The target was Cx9C motif-containing protein 4, mitochondrial, from Schizosaccharomyces pombe.

Target sequence: MVDCQKEACNLQSCIQRNQYNQGNCEKFVNDLLLCCKRWYDKNSLTGNEAPHTCPELKPLLRQLSSRNLT

Starting antibody Fv, numbered sequentially along each chain: VH: QVQLVQSGAEVKKPGASVKVSCKGSGYTFTVSLIHWVRQAPGQRLEWIGEIFPYNGIARYNQKFKGRVTLTVDISASTAYMELSSLRSEDTAVYYCARFQYLTPEKEIWGQGTLVTVSS VL: DVVMTQSPLSLPVTPGEPASISCRSSQSLLDSLFLSNLNWYLQKPGQSPQLLIYGISNRRSGVPDRFSGSGSGTDFTLKISRVEAEDVGVYYCMQYSESLPTFGQGTKVEIK

A model of the two together, with the target as the first chain:
Amino acid sequence: MVDCQKEACNLQSCIQRNQYNQGNCEKFVNDLLLCCKRWYDKNSLTGNEAPHTCPELKPLLRQLSSRNLT
Amino acid sequence: QVQLVQSGAEVKKPGASVKVSCKGSGYTFTVSLIHWVRQAPGQRLEWIGEIFPYNGIARYNQKFKGRVTLTVDISASTAYMELSSLRSEDTAVYYCARFQYLTPEKEIWGQGTLVTVSS
Amino acid sequence: DVVMTQSPLSLPVTPGEPASISCRSSQSLLDSLFLSNLNWYLQKPGQSPQLLIYGISNRRSGVPDRFSGSGSGTDFTLKISRVEAEDVGVYYCMQYSESLPTFGQGTKVEIK
């Protein structure tokens, strides 16, 4: 079951370790966003509610596009 | 349904301590930050601190350094804010709020807890 | 700490008229925390604050499109294109960048 909890925790832990400087945590931002994209790709037709660790689809796609991860 | 439910109002004397609870439900408690914010009567919102329940690590506004302690009980899905050495200017409504990086649109606030400090 | 300054502090409006609230930061809000650098909240009477706008211009789901946010650097604006009675309350800007989160003083919007 893909719920992206590990990716969310890894991102927050990285931010804490780096004194809230996100610049050193870009990998973990990308990991979480891509995990969420995989969830939507697999679940677009199931009616299941997205994990609470994931953005709604429209904000997610906007973030992926702005980061060139489409 | 995602909820944060806080403990009831408190009346305290100067010099005492107060411990406010914030129980989360409807989501995985450990993966989101809990922020604490207060609002004195007629005043702006003021950030107190945040705690990450997964590892129990907290960060504080320096204004409250030494007087505030944030903790969590993961098994109860509950966060706590304890404020010591209370003064009359600590009279305020205290809020907890759920925050997660990259999903700010899913932010949820508790109902608030009035703490009154009077002689 | 980053100081957030709002103007006006009191904004009486006639229903149907536009409203504009300014928020200025004491230093540039660099986008180090991608979606949360500058947020707008409404606190209706007797309620907890509620998020309206995040990351300068993104409306939270369910927020009417008469609300819009804009700005960059140190200058940010919340606009309400046509104020309705349900829009009364205190509006706060908040920054959550690399520094500690801080709020503006609030702008009380009320019907005159």

The structures and binding effects here were all model predictions, so experiments might show something different.

The first step made the heavy-chain replacement Y27S in CDR-H1, where the tyrosine had rested against target His52. This was predicted to diminish binding, so the starting design remained the reference, the best design so far and the base for the next step. The serine only grazed target Gln5, and neighbouring heavy-chain Thr28 gave up its hydrogen bond to Gln5 and met His52 instead. The ring had probably helped position this loop.

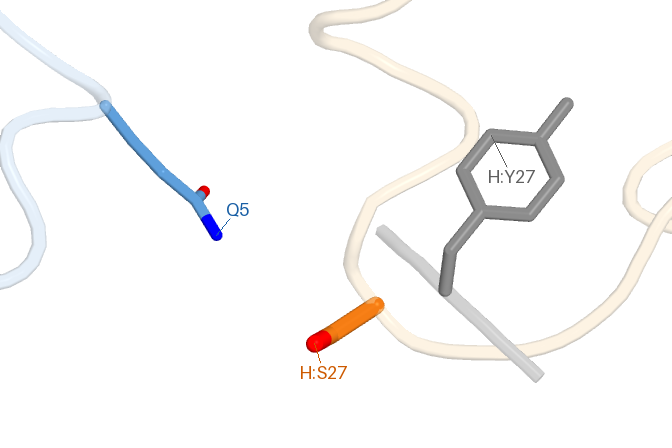
Heavy-chain Y27S near target Gln5, with the old binder laid onto the new pose, the old side chain gray, the new one orange and the target blue. Here and below, any dashes link polar atoms that lie close in one sampled model; the text goes by what most predictions agree on, which may be fewer bonds.

Next, heavy-chain E105K reversed the charge of a CDR-H3 residue that had hydrogen-bonded to the backbone of target Glu56. The result was a poorer predicted binder. The lysine formed a salt bridge with Glu56, but the pose shifted, separating heavy-chain Tyr101 from target Ile15 and heavy-chain Leu102 from target Leu11 and Val29. The charge pair apparently could not repay the lost hydrophobic packing.

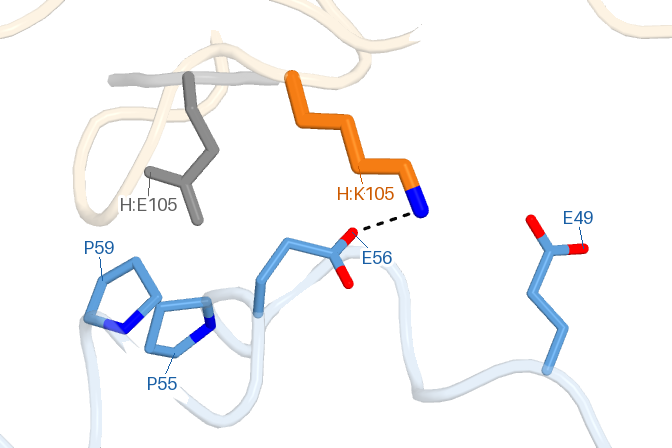
Heavy-chain E105K with target Glu49, Pro55, Glu56 and Pro59.

Heavy-chain R98L in CDR-H3 came with light-chain Y54M in the framework. The arginine had just brushed target His52, and the tyrosine had hydrogen-bonded to target Arg62. Together they were predicted to diminish binding. The leucine settled against His52, but the methionine found no lasting partner. Losing the bond to Arg62 was a plausible cost, though the two effects could not be separated.

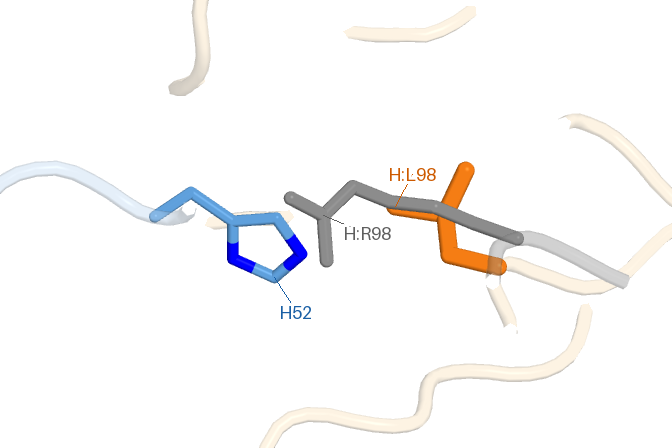
Heavy-chain R98L beside target His52.

Heavy-chain K106I replaced a CDR-H3 lysine that had donated hydrogen bonds to the backbone of target Pro51 and Cys54. It gave a poorer predicted binder. Isoleucine leaned on target His52, but its side chain had no donor to offer, which suggested that this target loop favoured a polar partner for its carbonyls.

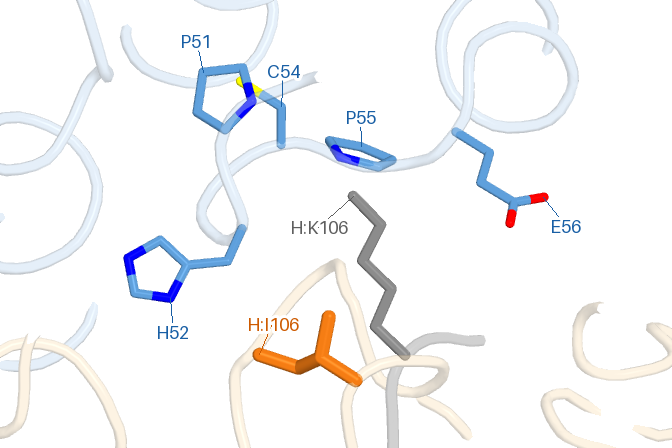
Heavy-chain K106I with target Pro51, His52, Cys54, Pro55 and Glu56.

In CDR-H1, heavy-chain L33N changed a leucine that had lain against target Gln12. This was predicted to boost binding slightly, and the design became the reference. The asparagine hydrogen-bonded to Gln12, although heavy-chain Glu50 lost its bond to target Tyr20. An amide probably suited the glutamine a little better than an aliphatic group of similar size.

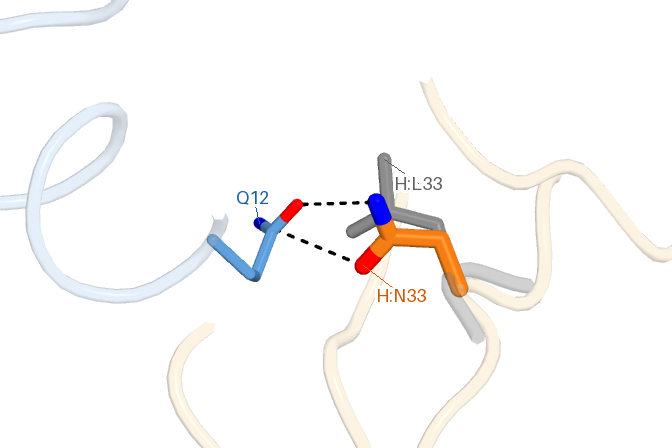
Heavy-chain L33N beside target Gln12.

The following step combined heavy-chain N33F with heavy-chain Y54F in CDR-H2. The asparagine had bonded to target Gln12, and the tyrosine had covered target Cys9. The pair made a better predicted binder, and both were carried forward. Phe33 spread across target Gln12, Gln16 and Tyr20, while Phe54 stayed on Cys9. Heavy-chain Phe52 also reached target Ser13, and heavy-chain Arg98 bonded to the backbone of target His52. Broader coverage of the helix may have helped, but neither replacement was tested alone.

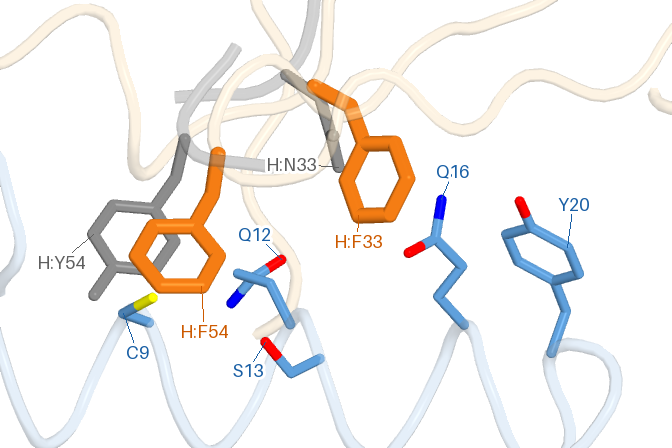
Heavy-chain N33F and Y54F with target Cys9, Gln12, Ser13, Gln16 and Tyr20.

Heavy-chain Q100L and K106R were then made in CDR-H3. Gln100 had touched target Gln12 and Thr53 and hydrogen-bonded to the Thr53 backbone, while Lys106 had held the backbone of target Pro51 and Cys54. The combination was predicted to diminish binding. Leucine kept only the Gln12 contact, whereas arginine retained the Cys54 bond and met target His52. The lost hold on Thr53 was one possible cause, although this step alone could not assign blame.

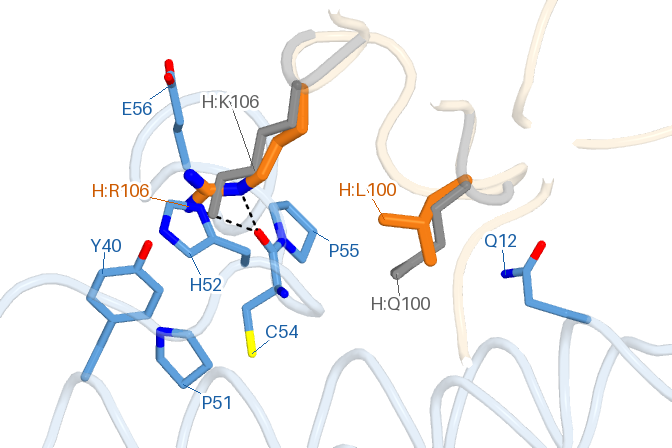
Heavy-chain Q100L and K106R with target Gln12, Tyr40, Pro51, His52, Cys54, Pro55 and Glu56.

Heavy-chain F33N was paired with heavy-chain Y101F. Phe33 had spanned target Gln12, Gln16 and Tyr20, and Tyr101 had contacted target Gln12, Ile15 and Gln22, with its backbone bonded to Gln12. Predicted binding was about the same, and the reference stood. Asn33 regained its bond to Gln12, and Phe101 still lay against Gln12 and Ile15. Unless opposing effects cancelled, neither the ring at 33 nor the hydroxyl at 101 seemed essential.

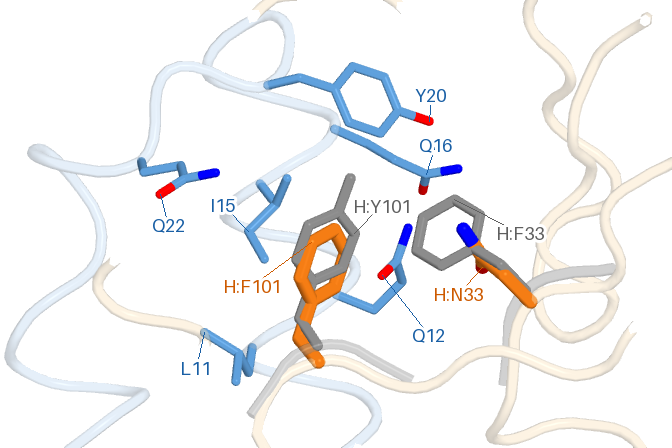
Heavy-chain F33N and Y101F with target Leu11, Gln12, Ile15, Gln16, Tyr20 and Gln22.

Heavy-chain F54D and Q100Y altered the ring over target Cys9 and the glutamine against target Gln12 and Thr53. This design was a poorer predicted binder. Both new side chains made only glancing contact, and the bond to the Thr53 backbone disappeared. Aspartate was probably a poor match for a nonpolar cysteine, and tyrosine may have been too bulky, so either could have been responsible.

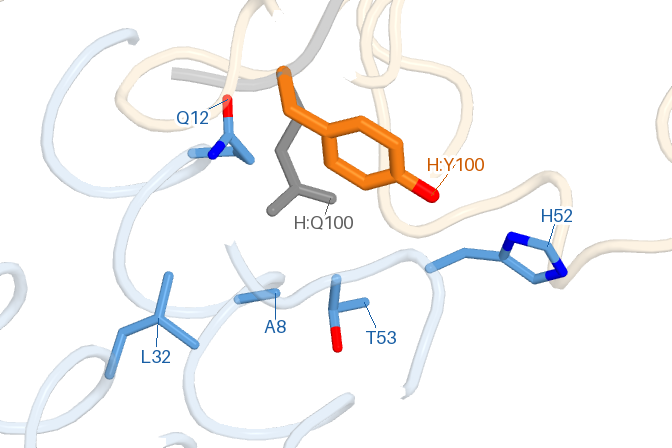
Heavy-chain Q100Y with target Ala8, Gln12, Leu32, His52 and Thr53.

Another step joined heavy-chain V31T, at a CDR-H1 valine touching target Cys9, with heavy-chain Q100L, at the glutamine bonded to target Thr53. It was predicted to diminish binding. Threonine reached target Gln5, Cys9 and Thr53, but leucine again touched only target Gln12, and heavy-chain Tyr101 lost its backbone bond to that residue. Suspicion fell on the leucine, which had now appeared in two unfavourable pairs.

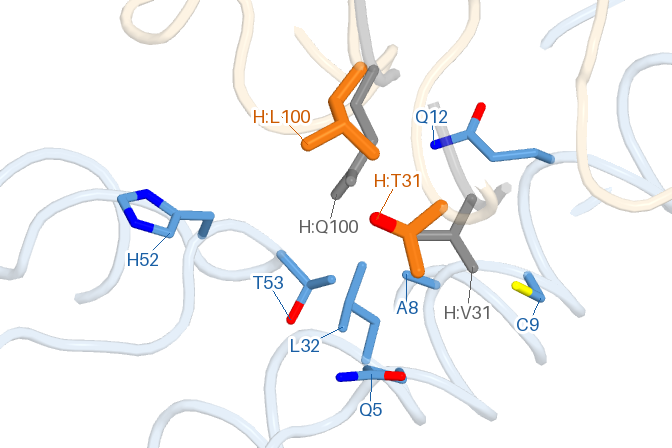
Heavy-chain V31T and Q100L with target Gln5, Ala8, Cys9, Gln12, Leu32, His52 and Thr53.

Heavy-chain Q100G removed the side chain that had bridged target Gln12 and Thr53. The outcome was a far poorer predicted binder. The complex could not be placed reliably, so no contacts could explain the drop. Glycine may have left a cavity or made CDR-H3 too flexible.

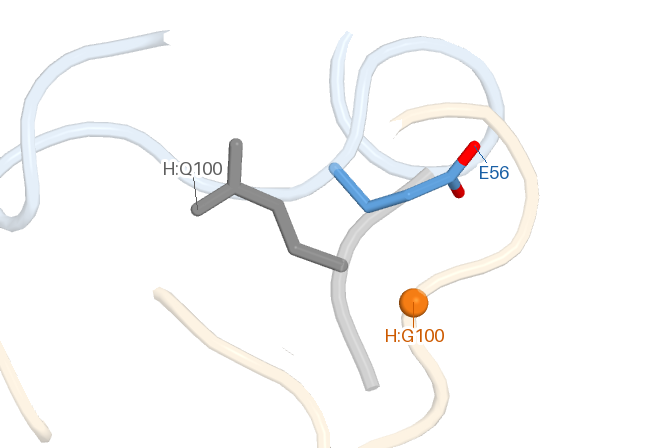
Heavy-chain Q100G with target Glu56, the old binder overlaid on the new pose.

Heavy-chain Q100T put a shorter polar residue in the same spot by target Gln12 and Thr53. Predicted binding hardly changed, and the reference kept its glutamine. Threonine sat against Thr53 without bonding to its backbone, while heavy-chain Ser32 gained a hydrogen bond to target His52. The glutamine's particular bond therefore seemed dispensable when a compact polar group filled the space.

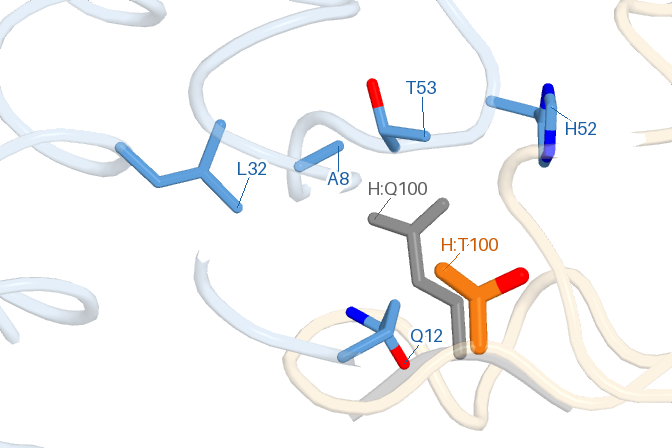
Heavy-chain Q100T with target Ala8, Gln12, Leu32, His52 and Thr53.

Further along CDR-H3, heavy-chain T103L enlarged a residue nestled against target Cys54 and Pro55. The replacement was predicted to diminish binding. Leucine kept both contacts and added target Thr53, but target His52 lost its packing with heavy-chain Tyr27 and its backbone bond with heavy-chain Arg98. The extra bulk may have disturbed the fit of the surrounding loop.

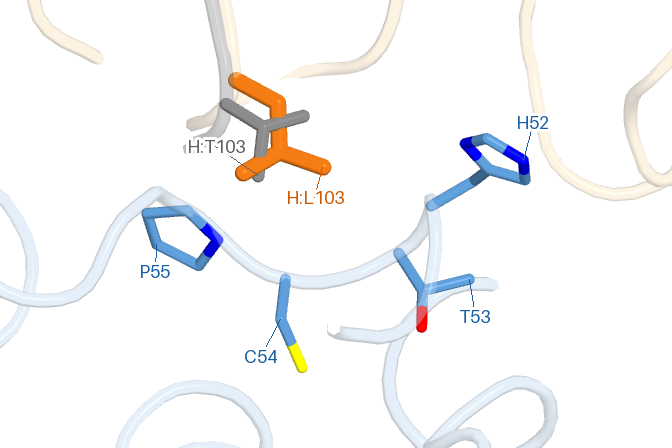
Heavy-chain T103L with target His52, Thr53, Cys54 and Pro55.

Heavy-chain T103R and K106W changed both the threonine on target Cys54 and Pro55 and the lysine bonded to target Pro51 and Cys54. They were predicted to diminish binding sharply. Arg103 bonded to the Cys54 backbone and formed a salt bridge with target Glu56, and Trp106 lay on target His52. However, the pose moved, and heavy-chain Tyr27 and Thr28 let go of target His52 and Gln5. Two large residues were probably more than this loop could accommodate.

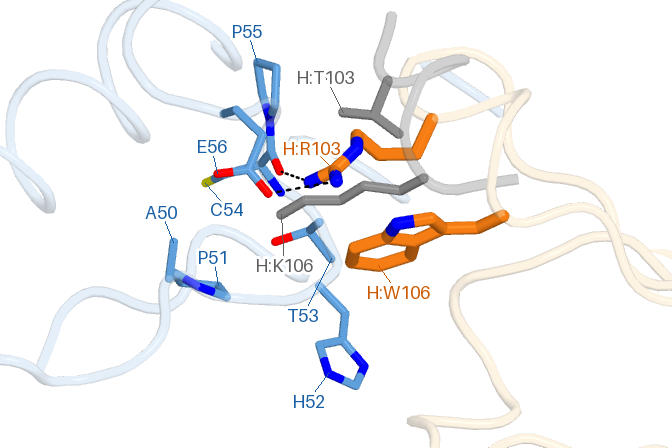
Heavy-chain T103R and K106W with the target stretch from Ala50 to Glu56.

Heavy-chain Y27L came with heavy-chain I57H in CDR-H2. Tyr27 had rested on target His52, and Ile57 had met target Gln16 through both its side chain and a backbone hydrogen bond. A poorer predicted binder resulted. Histidine kept only the backbone bond, leucine scarcely reached target Gln5, and heavy-chain Thr28 again left Gln5 for His52. The resemblance to Y27S suggested a role for the ring, though I57H may also have contributed.

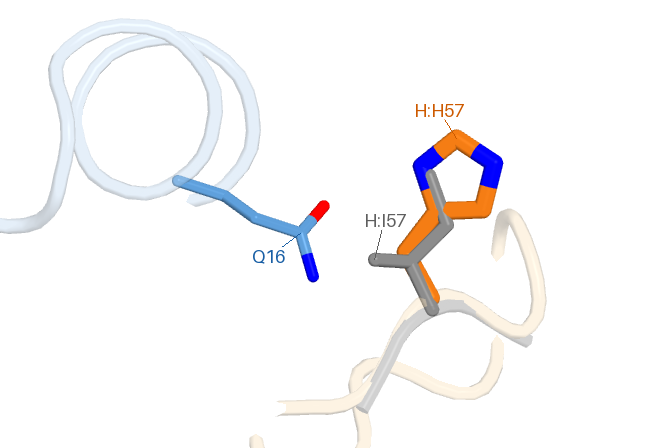
Heavy-chain I57H beside target Gln16.

Heavy-chain R98Q replaced the arginine that had bonded to the backbone of target His52. It left predicted binding essentially level and was not kept. Glutamine made its own hydrogen bond to His52, so a polar group seemed sufficient here even without a positive charge.

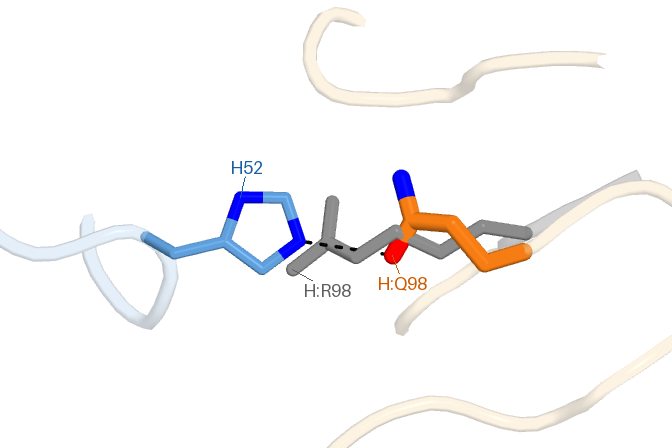
Heavy-chain R98Q beside target His52.

Heavy-chain Q100L was then made alone, at the glutamine contacting target Gln12 and Thr53. It was predicted to diminish binding. This time leucine touched Thr53, without a hydrogen bond, and heavy-chain Arg98 and Tyr101 lost their bonds to target His52 and Gln12. Since threonine had been tolerated, the likely problem was a wholly nonpolar side chain in polar surroundings.

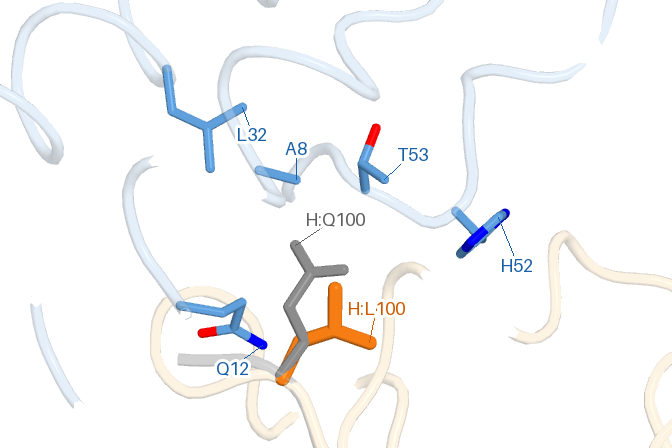
Heavy-chain Q100L with target Ala8, Gln12, Leu32, His52 and Thr53.

Heavy-chain R59W in CDR-H2 was combined with heavy-chain E105N. Arg59 had lain against target Tyr20. Glu105 had touched target Glu56 and Pro59 and bonded to the Glu56 backbone, despite the nearby like charge. This was a much poorer predicted binder. Tryptophan stayed on Tyr20 while heavy-chain Phe33 lost it, and asparagine was left at the fringe of Glu56. Crowding at Tyr20, the shorter reach at 105, or both could have accounted for it.

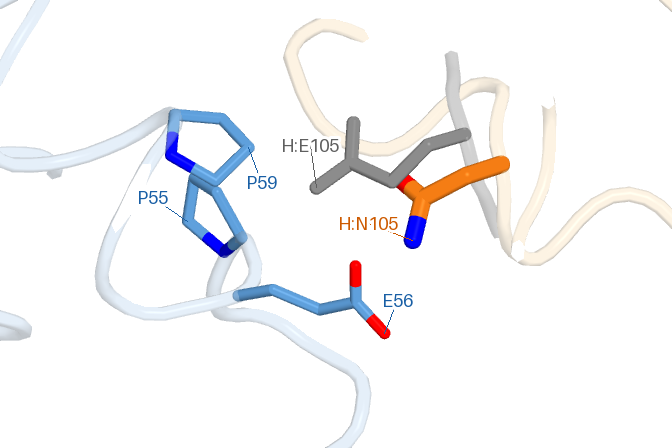
Heavy-chain E105N with target Pro55, Glu56 and Pro59.

Heavy-chain K106R was made by itself, at the lysine bonded to the backbone of target Pro51 and Cys54. It was predicted to boost binding and became the reference. Arginine gave up the Pro51 bond but kept the one to Cys54, and lay along target His52, Cys54 and Glu56. The close approach of like charges between heavy-chain Glu105 and target Glu56 also disappeared. The broad guanidinium probably added packing while preserving a donor, a benefit that Q100L had apparently masked earlier.

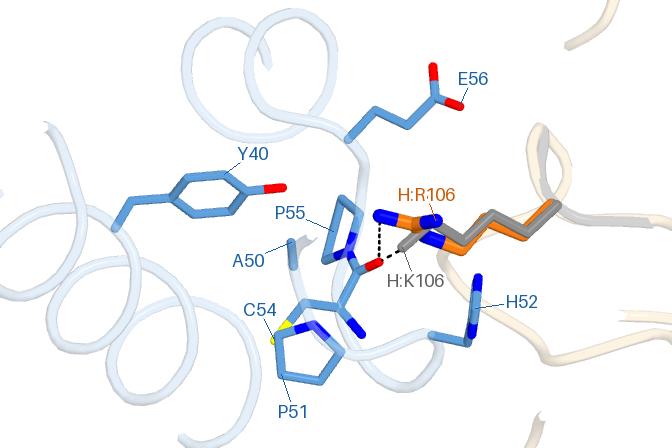
Heavy-chain K106R with target Tyr40, Ala50, Pro51, His52, Cys54, Pro55 and Glu56.

That design was the best overall and a far better predicted binder than the start, from which it differed by heavy-chain L33F, Y54F and K106R.

Final design: VH: QVQLVQSGAEVKKPGASVKVSCKGSGYTFTVSFIHWVRQAPGQRLEWIGEIFPFNGIARYNQKFKGRVTLTVDISASTAYMELSSLRSEDTAVYYCARFQYLTPEREIWGQGTLVTVSS VL: DVVMTQSPLSLPVTPGEPASISCRSSQSLLDSLFLSNLNWYLQKPGQSPQLLIYGISNRRSGVPDRFSGSGSGTDFTLKISRVEAEDVGVYYCMQYSESLPTFGQGTKVEIK

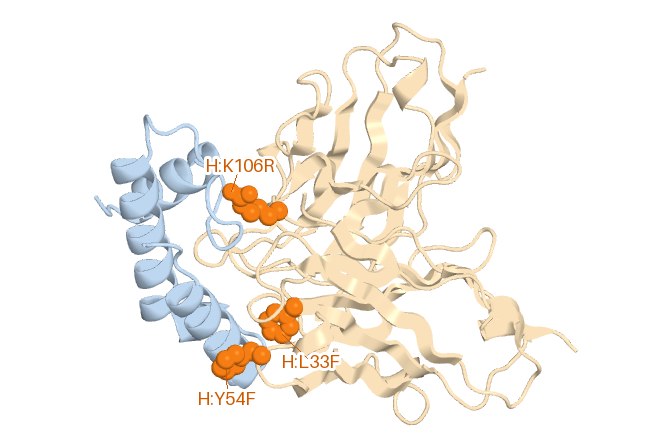
The whole final complex, with the target pale blue, the binder pale orange and the side chains that differ from the start as orange spheres.

Overall, the predictions favoured a binder whose heavy chain held both the target's helices and its loop from Pro51 to Glu56. Heavy-chain Phe33, Phe52 and Phe54 covered the target surface from Cys9 to Tyr20, although asparagine at 33 was tolerated alongside Y101F. Heavy-chain Tyr101 lay on target Gln12 and Ile15, and heavy-chain Leu102 met the hydrophobic patch of target Leu11, Val29, Leu32 and Leu33. That leucine was never varied, so its importance rested on the modelled contacts alone. Light-chain Tyr54 and Asn58 added hydrogen bonds to target Arg62.

Around the target loop, the favoured heavy-chain residues were tyrosine at 27, a hydrogen-bonding arginine or glutamine at 98, a polar glutamine or threonine at 100, a small threonine at 103, glutamate at 105 and a long donor at 106, preferably arginine. The predictions argued against glycine or leucine at 100, extra bulk at 103, a hydrophobic residue at 106 and loss of the ring at 27. They also gave no reason to chase a salt bridge with target Glu56, since every design that gained one lost contacts elsewhere and was a poorer predicted binder.